The target is a PqqD family protein from Bacteria division WOR-3.

Target sequence: MENPLPQILAKDPRYKSEAYVFVHDALGYTWQRLEQRRHVTGRELLEGIKDLALKRYGQMAHAVLRSWGVRTTDDFGNLVFNLVDAGLLSKTEEDRIEDFHAVYDFDDAFVGSYDIGDSSRTE

Starting antibody Fv, numbered sequentially along each chain (H: marks heavy-chain residues, L: light-chain residues, and target residues have no prefix): VH: QVQLKESGPGLVAPSQSLSITCTVSGFSLTDYYVHWVRQPPGKGLEWLGIIDPDDVKSYDSALMSRLSISKDNSKSQVFLKMNSLQSTDTAMYYCASVKQGLLNYESYWGQGTLVTVSA VL: DVLMTQTPLSLPVSLGDQASISCRSSQILDGRGAIYALEWYLQKPGQSPKLLIYKISNRASGVPDRFSGSGSGTDFTLKISGVEAEDLGVYYCFQNLYSPDTFGGGTQLEIK

Predicted structure:
Amino acid sequence: MENPLPQILAKDPRYKSEAYVFVHDALGYTWQRLEQRRHVTGRELLEGIKDLALKRYGQMAHAVLRSWGVRTTDDFGNLVFNLVDAGLLSKTEEDRIEDFHAVYDFDDAFVGSYDIGDSSRTE
Amino acid sequence: QVQLKESGPGLVAPSQSLSITCTVSGFSLTDYYVHWVRQPPGKGLEWLGIIDPDDVKSYDSALMSRLSISKDNSKSQVFLKMNSLQSTDTAMYYCASVKQGLLNYESYWGQGTLVTVSA
Amino acid sequence: DVLMTQTPLSLPVSLGDQASISCRSSQILDGRGAIYALEWYLQKPGQSPKLLIYKISNRASGVPDRFSGSGSGTDFTLKISGVEAEDLGVYYCFQNLYSPDTFGGGTQLEIK
Repeated sequence: MENPLPQILAKDPRYKSEAYVFVHDALGYTWQRLEQRRHVTGRELLEGIKDLALKRYGQMAHAVLRSWGVRTTDDFGNLVFNLVDAGLLSKTEEDRIEDFHAVYDFDDAFVGSYDIGDSSRTE
Repeated sequence: QVQLKESGPGLVAPSQSLSITCTVSGFSLTDYYVHWVRQPPGKGLEWLGIIDPDDVKSYDSALMSRLSISKDNSKSQVFLKMNSLQSTDTAMYYCASVKQGLLNYESYWGQGTLVTVSA
Repeated sequence: DVLMTQTPLSLPVSLGDQASISCRSSQILDGRGAIYALEWYLQKPGQSPKLLIYKISNRASGVPDRFSGSGSGTDFTLKISGVEAEDLGVYYCFQNLYSPDTFGGGTQLEIK
């Protein structure tokens, strides 16, 4: 099994390897939380990303993401499709990078929502 | 050294409840998924359920009304409870841990514990 | 529930032969945002199952390169080039994309 991350990072220097690992973790996290586990849409992934980032990093979530080069939900789209292009994820025809465009603002999601509480609570 | 070990009652009467404990060492339950899988004698593997690092659970559709999975991270233990046992619940019961990373995959299985449901 | 159908149920081989085991799912398992949904396990007599292949085609740590997985959609294959005595046992495919997770019925690999 070859590690394709160095080639990804060379082609797209905007993001650190930690961002790719995090997005992959968030996919599994989101998938387990679907009422009926199925493929995860871009919008569902973005909500899971928000929840997992707050759970793992708390108040520091925005700063941690920024340290990886991630500033907008569009950046998560770029990360996902870079992984698809490298064969580390797959997509359906319904999955489009535009699904990640401007879905939420990081200031609202990670600073304003930090006090919502522990992600272990059921909604 | 990663180890999982199932501990169960051995013999159980019908209509009673089953409790099995999976004790893990060599990793943290906050980092791993844990599956429960059973195998009736001479038959194939049957998935029962899963608990993830964050205590989210999922169960087999046919058994979900009788199953409960829980864990105690501080004691490194995962618990399976099954109510209303029948003879068809006789099986070897396994716990298995999984950590899925982007570039790696860790999978470990216990030795299993036999549970016999006998009238 | 996703039904996983394995063929053949029993596969007698001579040592050194190639073996091919098929797994068919009742629903599409790839191209839906993740490919980590399909795994292959080997259970040797008297032992717990061991992971061979994850994400359709990735060999688990320590698995010899004579094992290869492939497939897409609903059709998946495990191939063993140059079967050795240590490969004998029951092979299971497993999907974990759709809840509940489901195993195939198993394929017994045995010596002719």

All structures and outcomes here are computed predictions, and none has been confirmed by experiment.

Does H:Y33→L + H:D54→V + L:Y98→Q damage the interface? Yes, binding likely suffers, so the starting design remains the template, the best design so far. In it, H:Y33 rests on Q32, L:Y98 rests on R38, and H:D54 in CDR-H2 forms salt bridges with R33 and K55. Valine cannot pair with those charges, which may contribute, but the candidate cannot be placed reliably on the target.

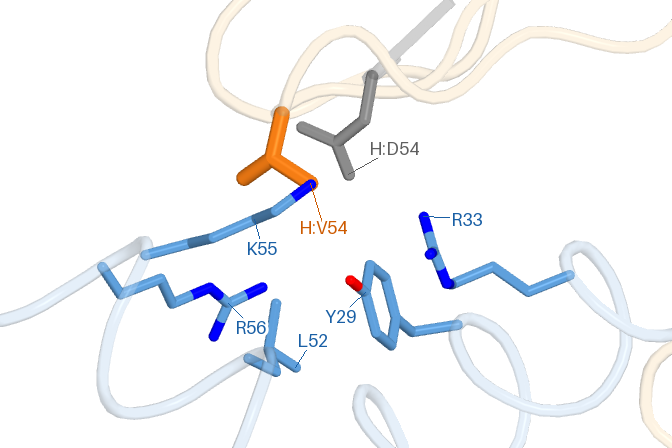
H:D54→V near Y29, R33, K55 and R56, with the old side chain gray, the new one orange and target residues blue. These views use one predicted model apiece and draw its polar contacts as dashes; the text follows the consensus of the predictions, so the two can differ.

Is binding better after H:G101→Y + H:L102→M + L:G31→Q? No, it is predicted to be worse. The template's H:L102 in CDR-H3 nestles among L5, Y20, V21, H24, L83 and L88, while H:G101 grazes H24 and L:G31 makes a backbone hydrogen bond with T92. Replacing two glycines could strain the loops, though no dependable structure shows this.

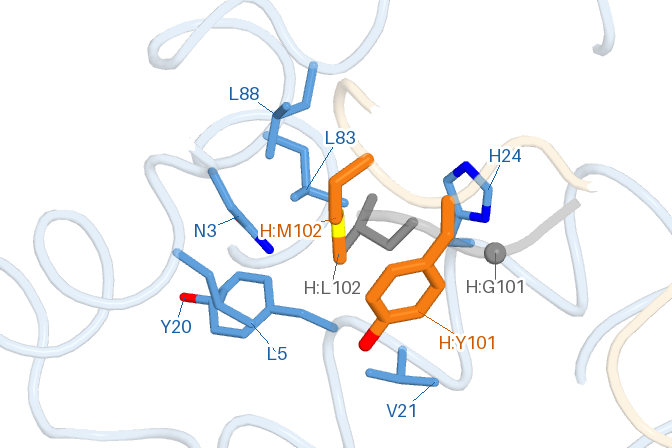
H:L102→M and H:G101→Y near L5, Y20, H24, L83 and L88.

Could H:V56→A + H:S58→F + L:R32→S give the target a stronger partner than the template? No, a weaker one is expected. The mutations shorten the side chains lying against R33 (H:V56) and H39 (L:R32), and add bulk where H:S58 brushes R37. The candidate's position is too uncertain to trace the cause.

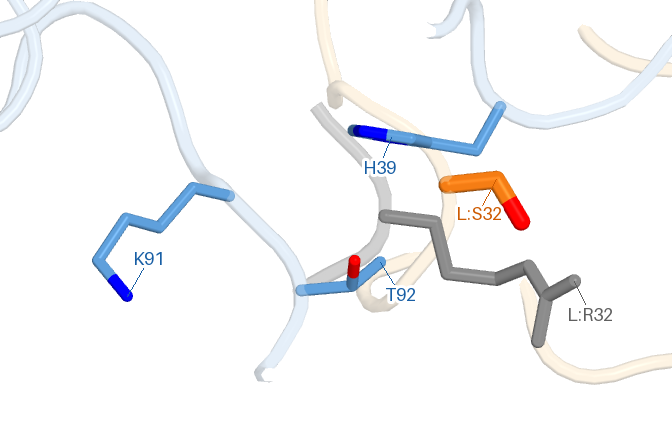
L:R32→S near H39, K91 and T92.

Any binding penalty from H:V56→G + L:G33→Y + L:Y36→F? None; the prediction is a large bonus, and this candidate becomes the template. In CDR-L1, L:Y33 keeps the glycine's backbone hydrogen bond with S90 and adds packing against T41, V80 and D95. L:F36 lies on W31 as the tyrosine did, while H:G56 gives up most of its contact with R33.

Nearby, H:D54 trades its R33 salt bridge for a backbone hydrogen bond and gains packing on Y29. H:Q100 now hydrogen-bonds to H24, and H:Y33 slips off Q32. The added aromatic surface at L:Y33 is a plausible source of the gain, but the three mutations share the credit.

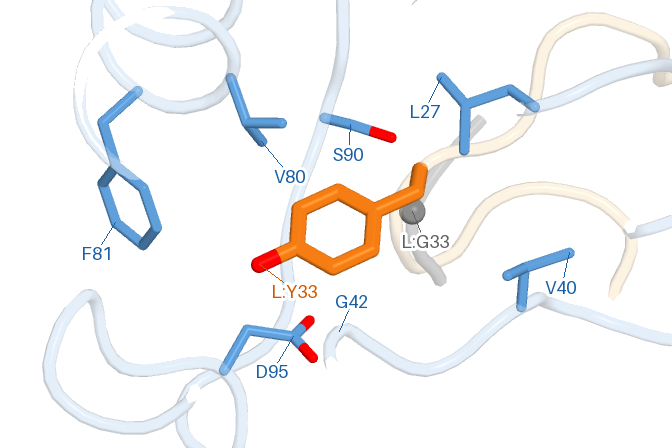
L:G33→Y near V40, V80, F81, S90 and D95.

Does the H:Q100→M + H:L103→F + L:L97→F variant bind less well than the template? No, it is predicted to bind better, and it takes over as the template. In CDR-L3, L:F97 exchanges a backbone hydrogen bond to W31 for packing across W31 and R38, while keeping H39. H:F103 retains N3 and P4 but leaves L88, and H:M100 loses the hydrogen bond to H24. H:L102 also lets go of V21, and L:I35 of G28. Broader aromatic packing may outweigh these losses.

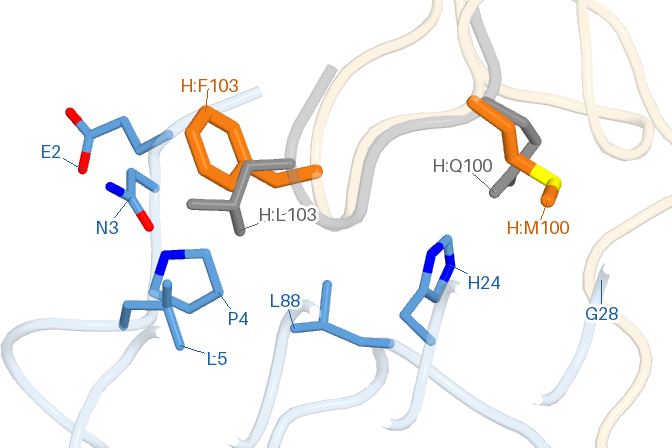
H:L103→F and H:Q100→M near N3, P4, H24 and L88.

If you tried H:Y33→R + L:R32→Y + L:F97→W, what would you anticipate? A steep decline in predicted binding, with no reliable placement. In the template, L:R32 lies along H39, V40 and T41 and forms salt bridges with E94 and D95, which tyrosine cannot reproduce. Tryptophan might also crowd the site of L:F97, and arginine brings charge to where H:Y33 skims G28 and Y29.

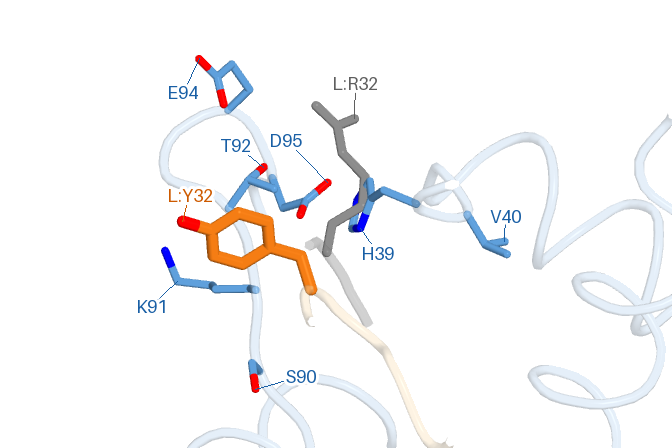
L:R32→Y near H39, V40, E94 and D95.

Would H:D52→E + H:D54→E + L:Y98→T harm the interface? Yes, binding likely suffers badly. Both glutamates keep the aspartates' salt bridges, H:E52 with R33 and H:E54 with R56. L:T98 even adds a hydrogen bond to the backbone of R37, where tyrosine made only light contact. However, H:S58 loses its hydrogen bond to Q32, H:L102 leaves L5 and L:F97 leaves H39. The longer acids may shift the binder, although other packing appears and the contacts do not explain so large a drop.

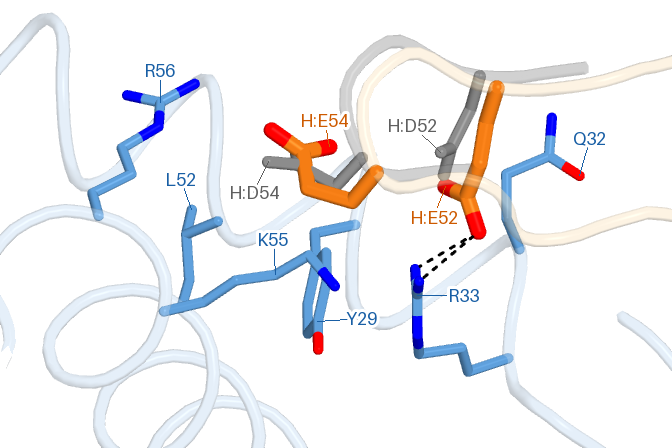
H:D54→E and H:D52→E near Q32, R33, K55 and R56.

Does H:P53→L + L:F36→L + L:Y98→R improve binding? No, the modelled result is much worse. L:L36 loses the phenylalanine's hold on W31, and H:L53 gains only a glancing contact with R56. L:R98 places a positive charge beside R37 and R38, where repulsion is plausible. The H:S58 bond to Q32 disappears too, along with packing on L5 and V40, despite new CDR-H3 contacts with V21 and H24.

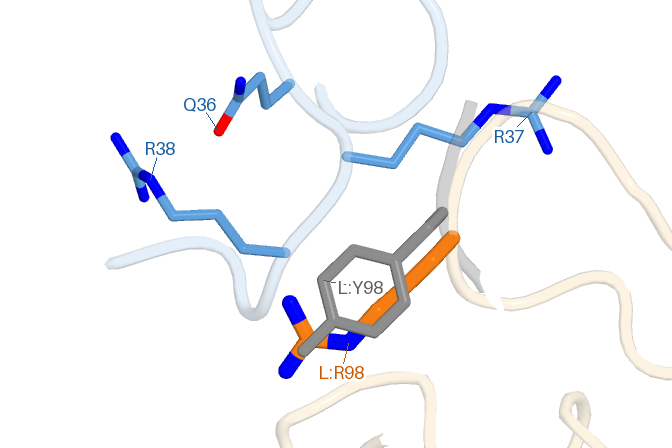
L:Y98→R near Q36, R37 and R38.

Does the target gain a stronger partner with H:M100→E + H:F103→D + L:Y98→H? No, a weaker one, by prediction. H:E100 hydrogen-bonds to H24 and L:H98 settles against R38, both closer contacts than before. But H:D103 keeps only N3, losing P4, and L:F97 comes off W31. The new polar contacts apparently fail to repay the lost ring packing.

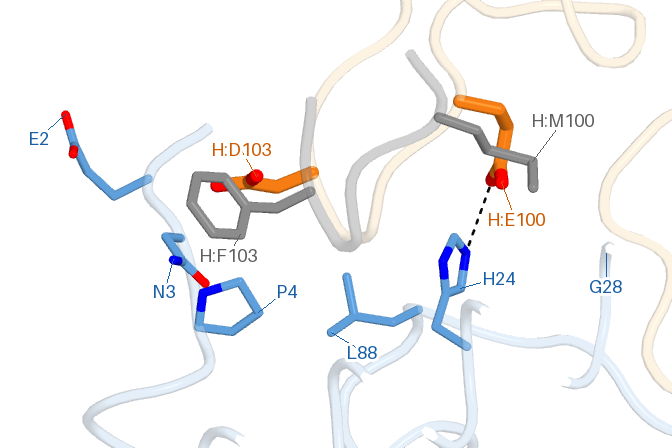
H:F103→D and H:M100→E near N3, P4 and H24.

Is there a binding cost to H:G56→P + L:I35→M + L:Y98→N? Yes, a heavy predicted penalty. The template's L:I35 sits against H24, L27 and W31 on a target helix, and flexible methionine may fit there less snugly. Proline could constrain CDR-H2, while L:Y98 has little contact to lose. These remain guesses, since the candidate has no trustworthy bound structure.

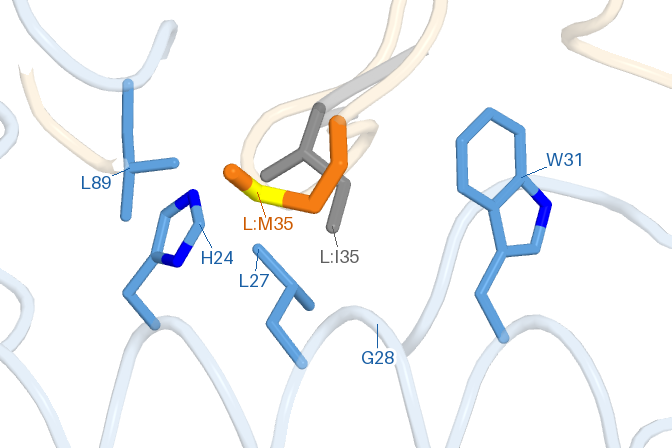
L:I35→M near H24, L27 and W31.

Does H:D55→Y + H:S58→Q + H:F103→H bind less well than the template? Yes, less well in the prediction. H:Y55 only brushes R33, as the aspartate did. H:Q58 still hydrogen-bonds to Q32, now through that residue's backbone, and H:H103 still covers N3 and P4. H:L102 regains V21 while L:R32 loses V40. Such small changes offer no clear explanation.

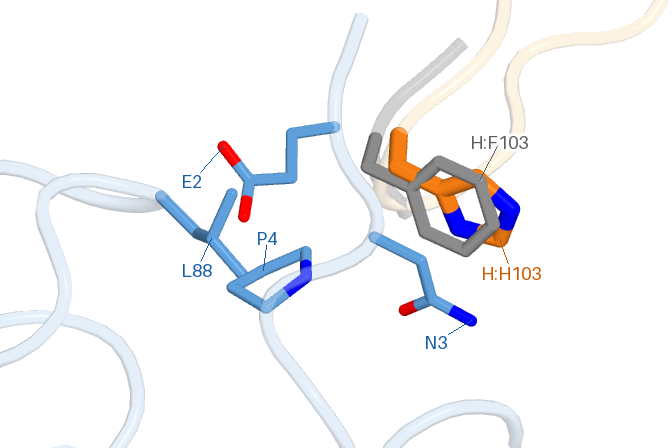
H:F103→H near N3, P4 and L88.

What would you expect from H:L102→Y + H:F103→V + L:Y33→K? A large decline in computed binding. H:Y102 loses L5 but adds L89 and hydrogen bonds to the backbone of Y20 and H24, while H:V103 adds M1 to its N3 and P4 contacts. L:K33, however, touches H39 in place of T41, V80, D95 and S90. L:G31 also loses its bond to S90, and L:R32 its packing on V40 and D95. This loosening of CDR-L1 may well drive the drop.

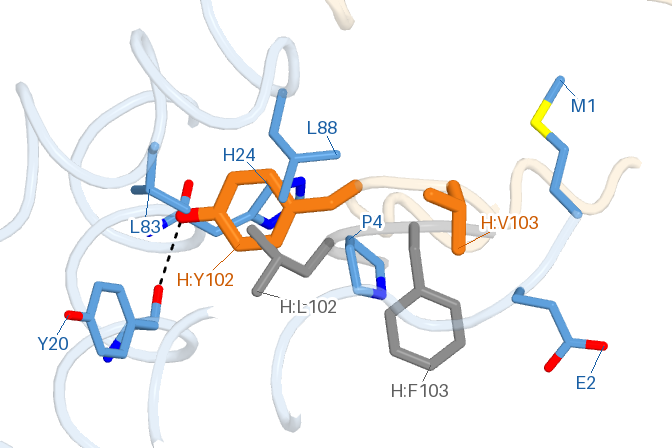
H:L102→Y and H:F103→V near M1, P4, Y20, H24 and L83.

Does H:I50→L + L:F97→L + L:S99→T weaken the interface? Yes, binding likely suffers. H:L50 remains peripheral, and L:T99 gains packing and a hydrogen bond with R37. Restoring L:L97 recovers the backbone hydrogen bond to W31 but gives up packing on W31 and R38. This supports a role for the phenylalanine ring without isolating it.

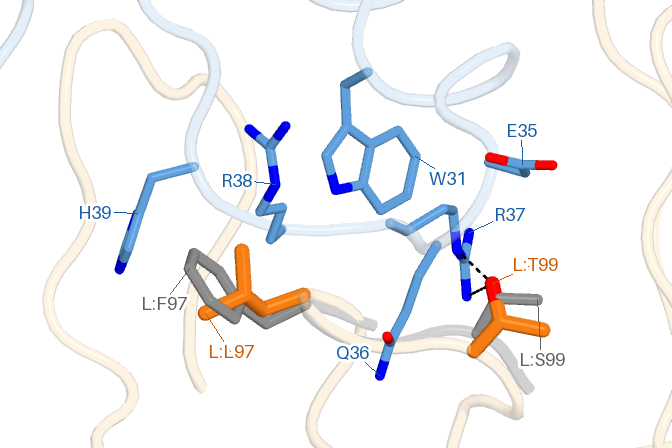
L:F97→L and L:S99→T near W31, R37, R38 and H39.

Is binding better with H:G101→S + L:I35→K + L:F97→G? No, it is expected to be worse. H:S101 grazes H24 just as glycine did. L:K35 abandons the packing on H24, L27 and W31, and L:G97 has no side chain to cover W31, R38 and H39. The neighbouring L:G31 and L:R32 lose contacts too. Removing two hydrophobic partners of W31 is a likely cause.

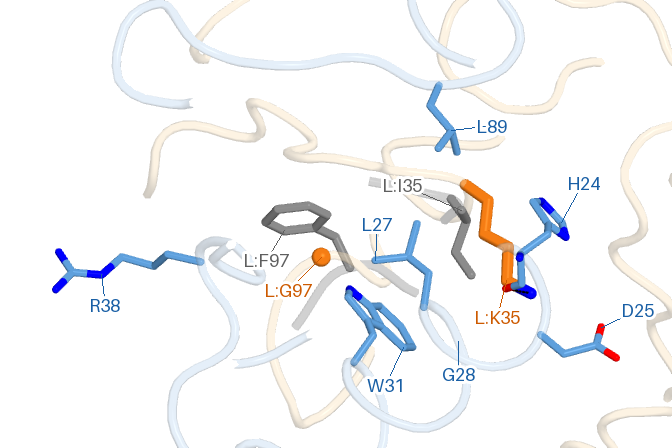
L:F97→G and L:I35→K near H24, L27, W31 and R38.

The best design overall carries H:V56→G + H:Q100→M + H:L103→F + L:G33→Y + L:Y36→F + L:L97→F. It is predicted to bind far better than the start, with moderate confidence in the modelled interface.

Final sequence: VH: QVQLKESGPGLVAPSQSLSITCTVSGFSLTDYYVHWVRQPPGKGLEWLGIIDPDDGKSYDSALMSRLSISKDNSKSQVFLKMNSLQSTDTAMYYCASVKMGLFNYESYWGQGTLVTVSA VL: DVLMTQTPLSLPVSLGDQASISCRSSQILDGRYAIFALEWYLQKPGQSPKLLIYKISNRASGVPDRFSGSGSGTDFTLKISGVEAEDLGVYYCFQNFYSPDTFGGGTQLEIK

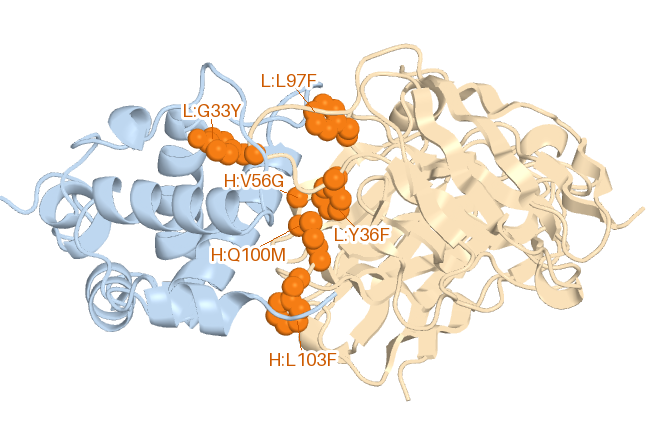
The final complex, with the target pale blue, the binder pale orange and side chains that differ from the start as orange spheres.

The predictions favor hydrophobic side chains around the target's W31, supplied by L:I35, L:F36 and L:F97. They also favor an aromatic L:Y33 against T41 and V80, backbone hydrogen bonds from CDR-L1 to S90, and a positive L:R32 facing E94 and D95. On the heavy chain, they favor leucine at H:102 among L5, Y20, H24, L83 and L88, and phenylalanine at H:103 over N3 and P4. The short acids H:D52 and H:D54 suit R33 and R56, alongside a small H:G56 and the H:S58 hydrogen bond to Q32.

The predictions disfavor candidates that put charge at hydrophobic positions, strip packing from W31, lengthen the CDR-H2 acids or trade ring packing for extra hydrogen bonds. Because every mutation is tested together with others, each single-position preference remains an inference.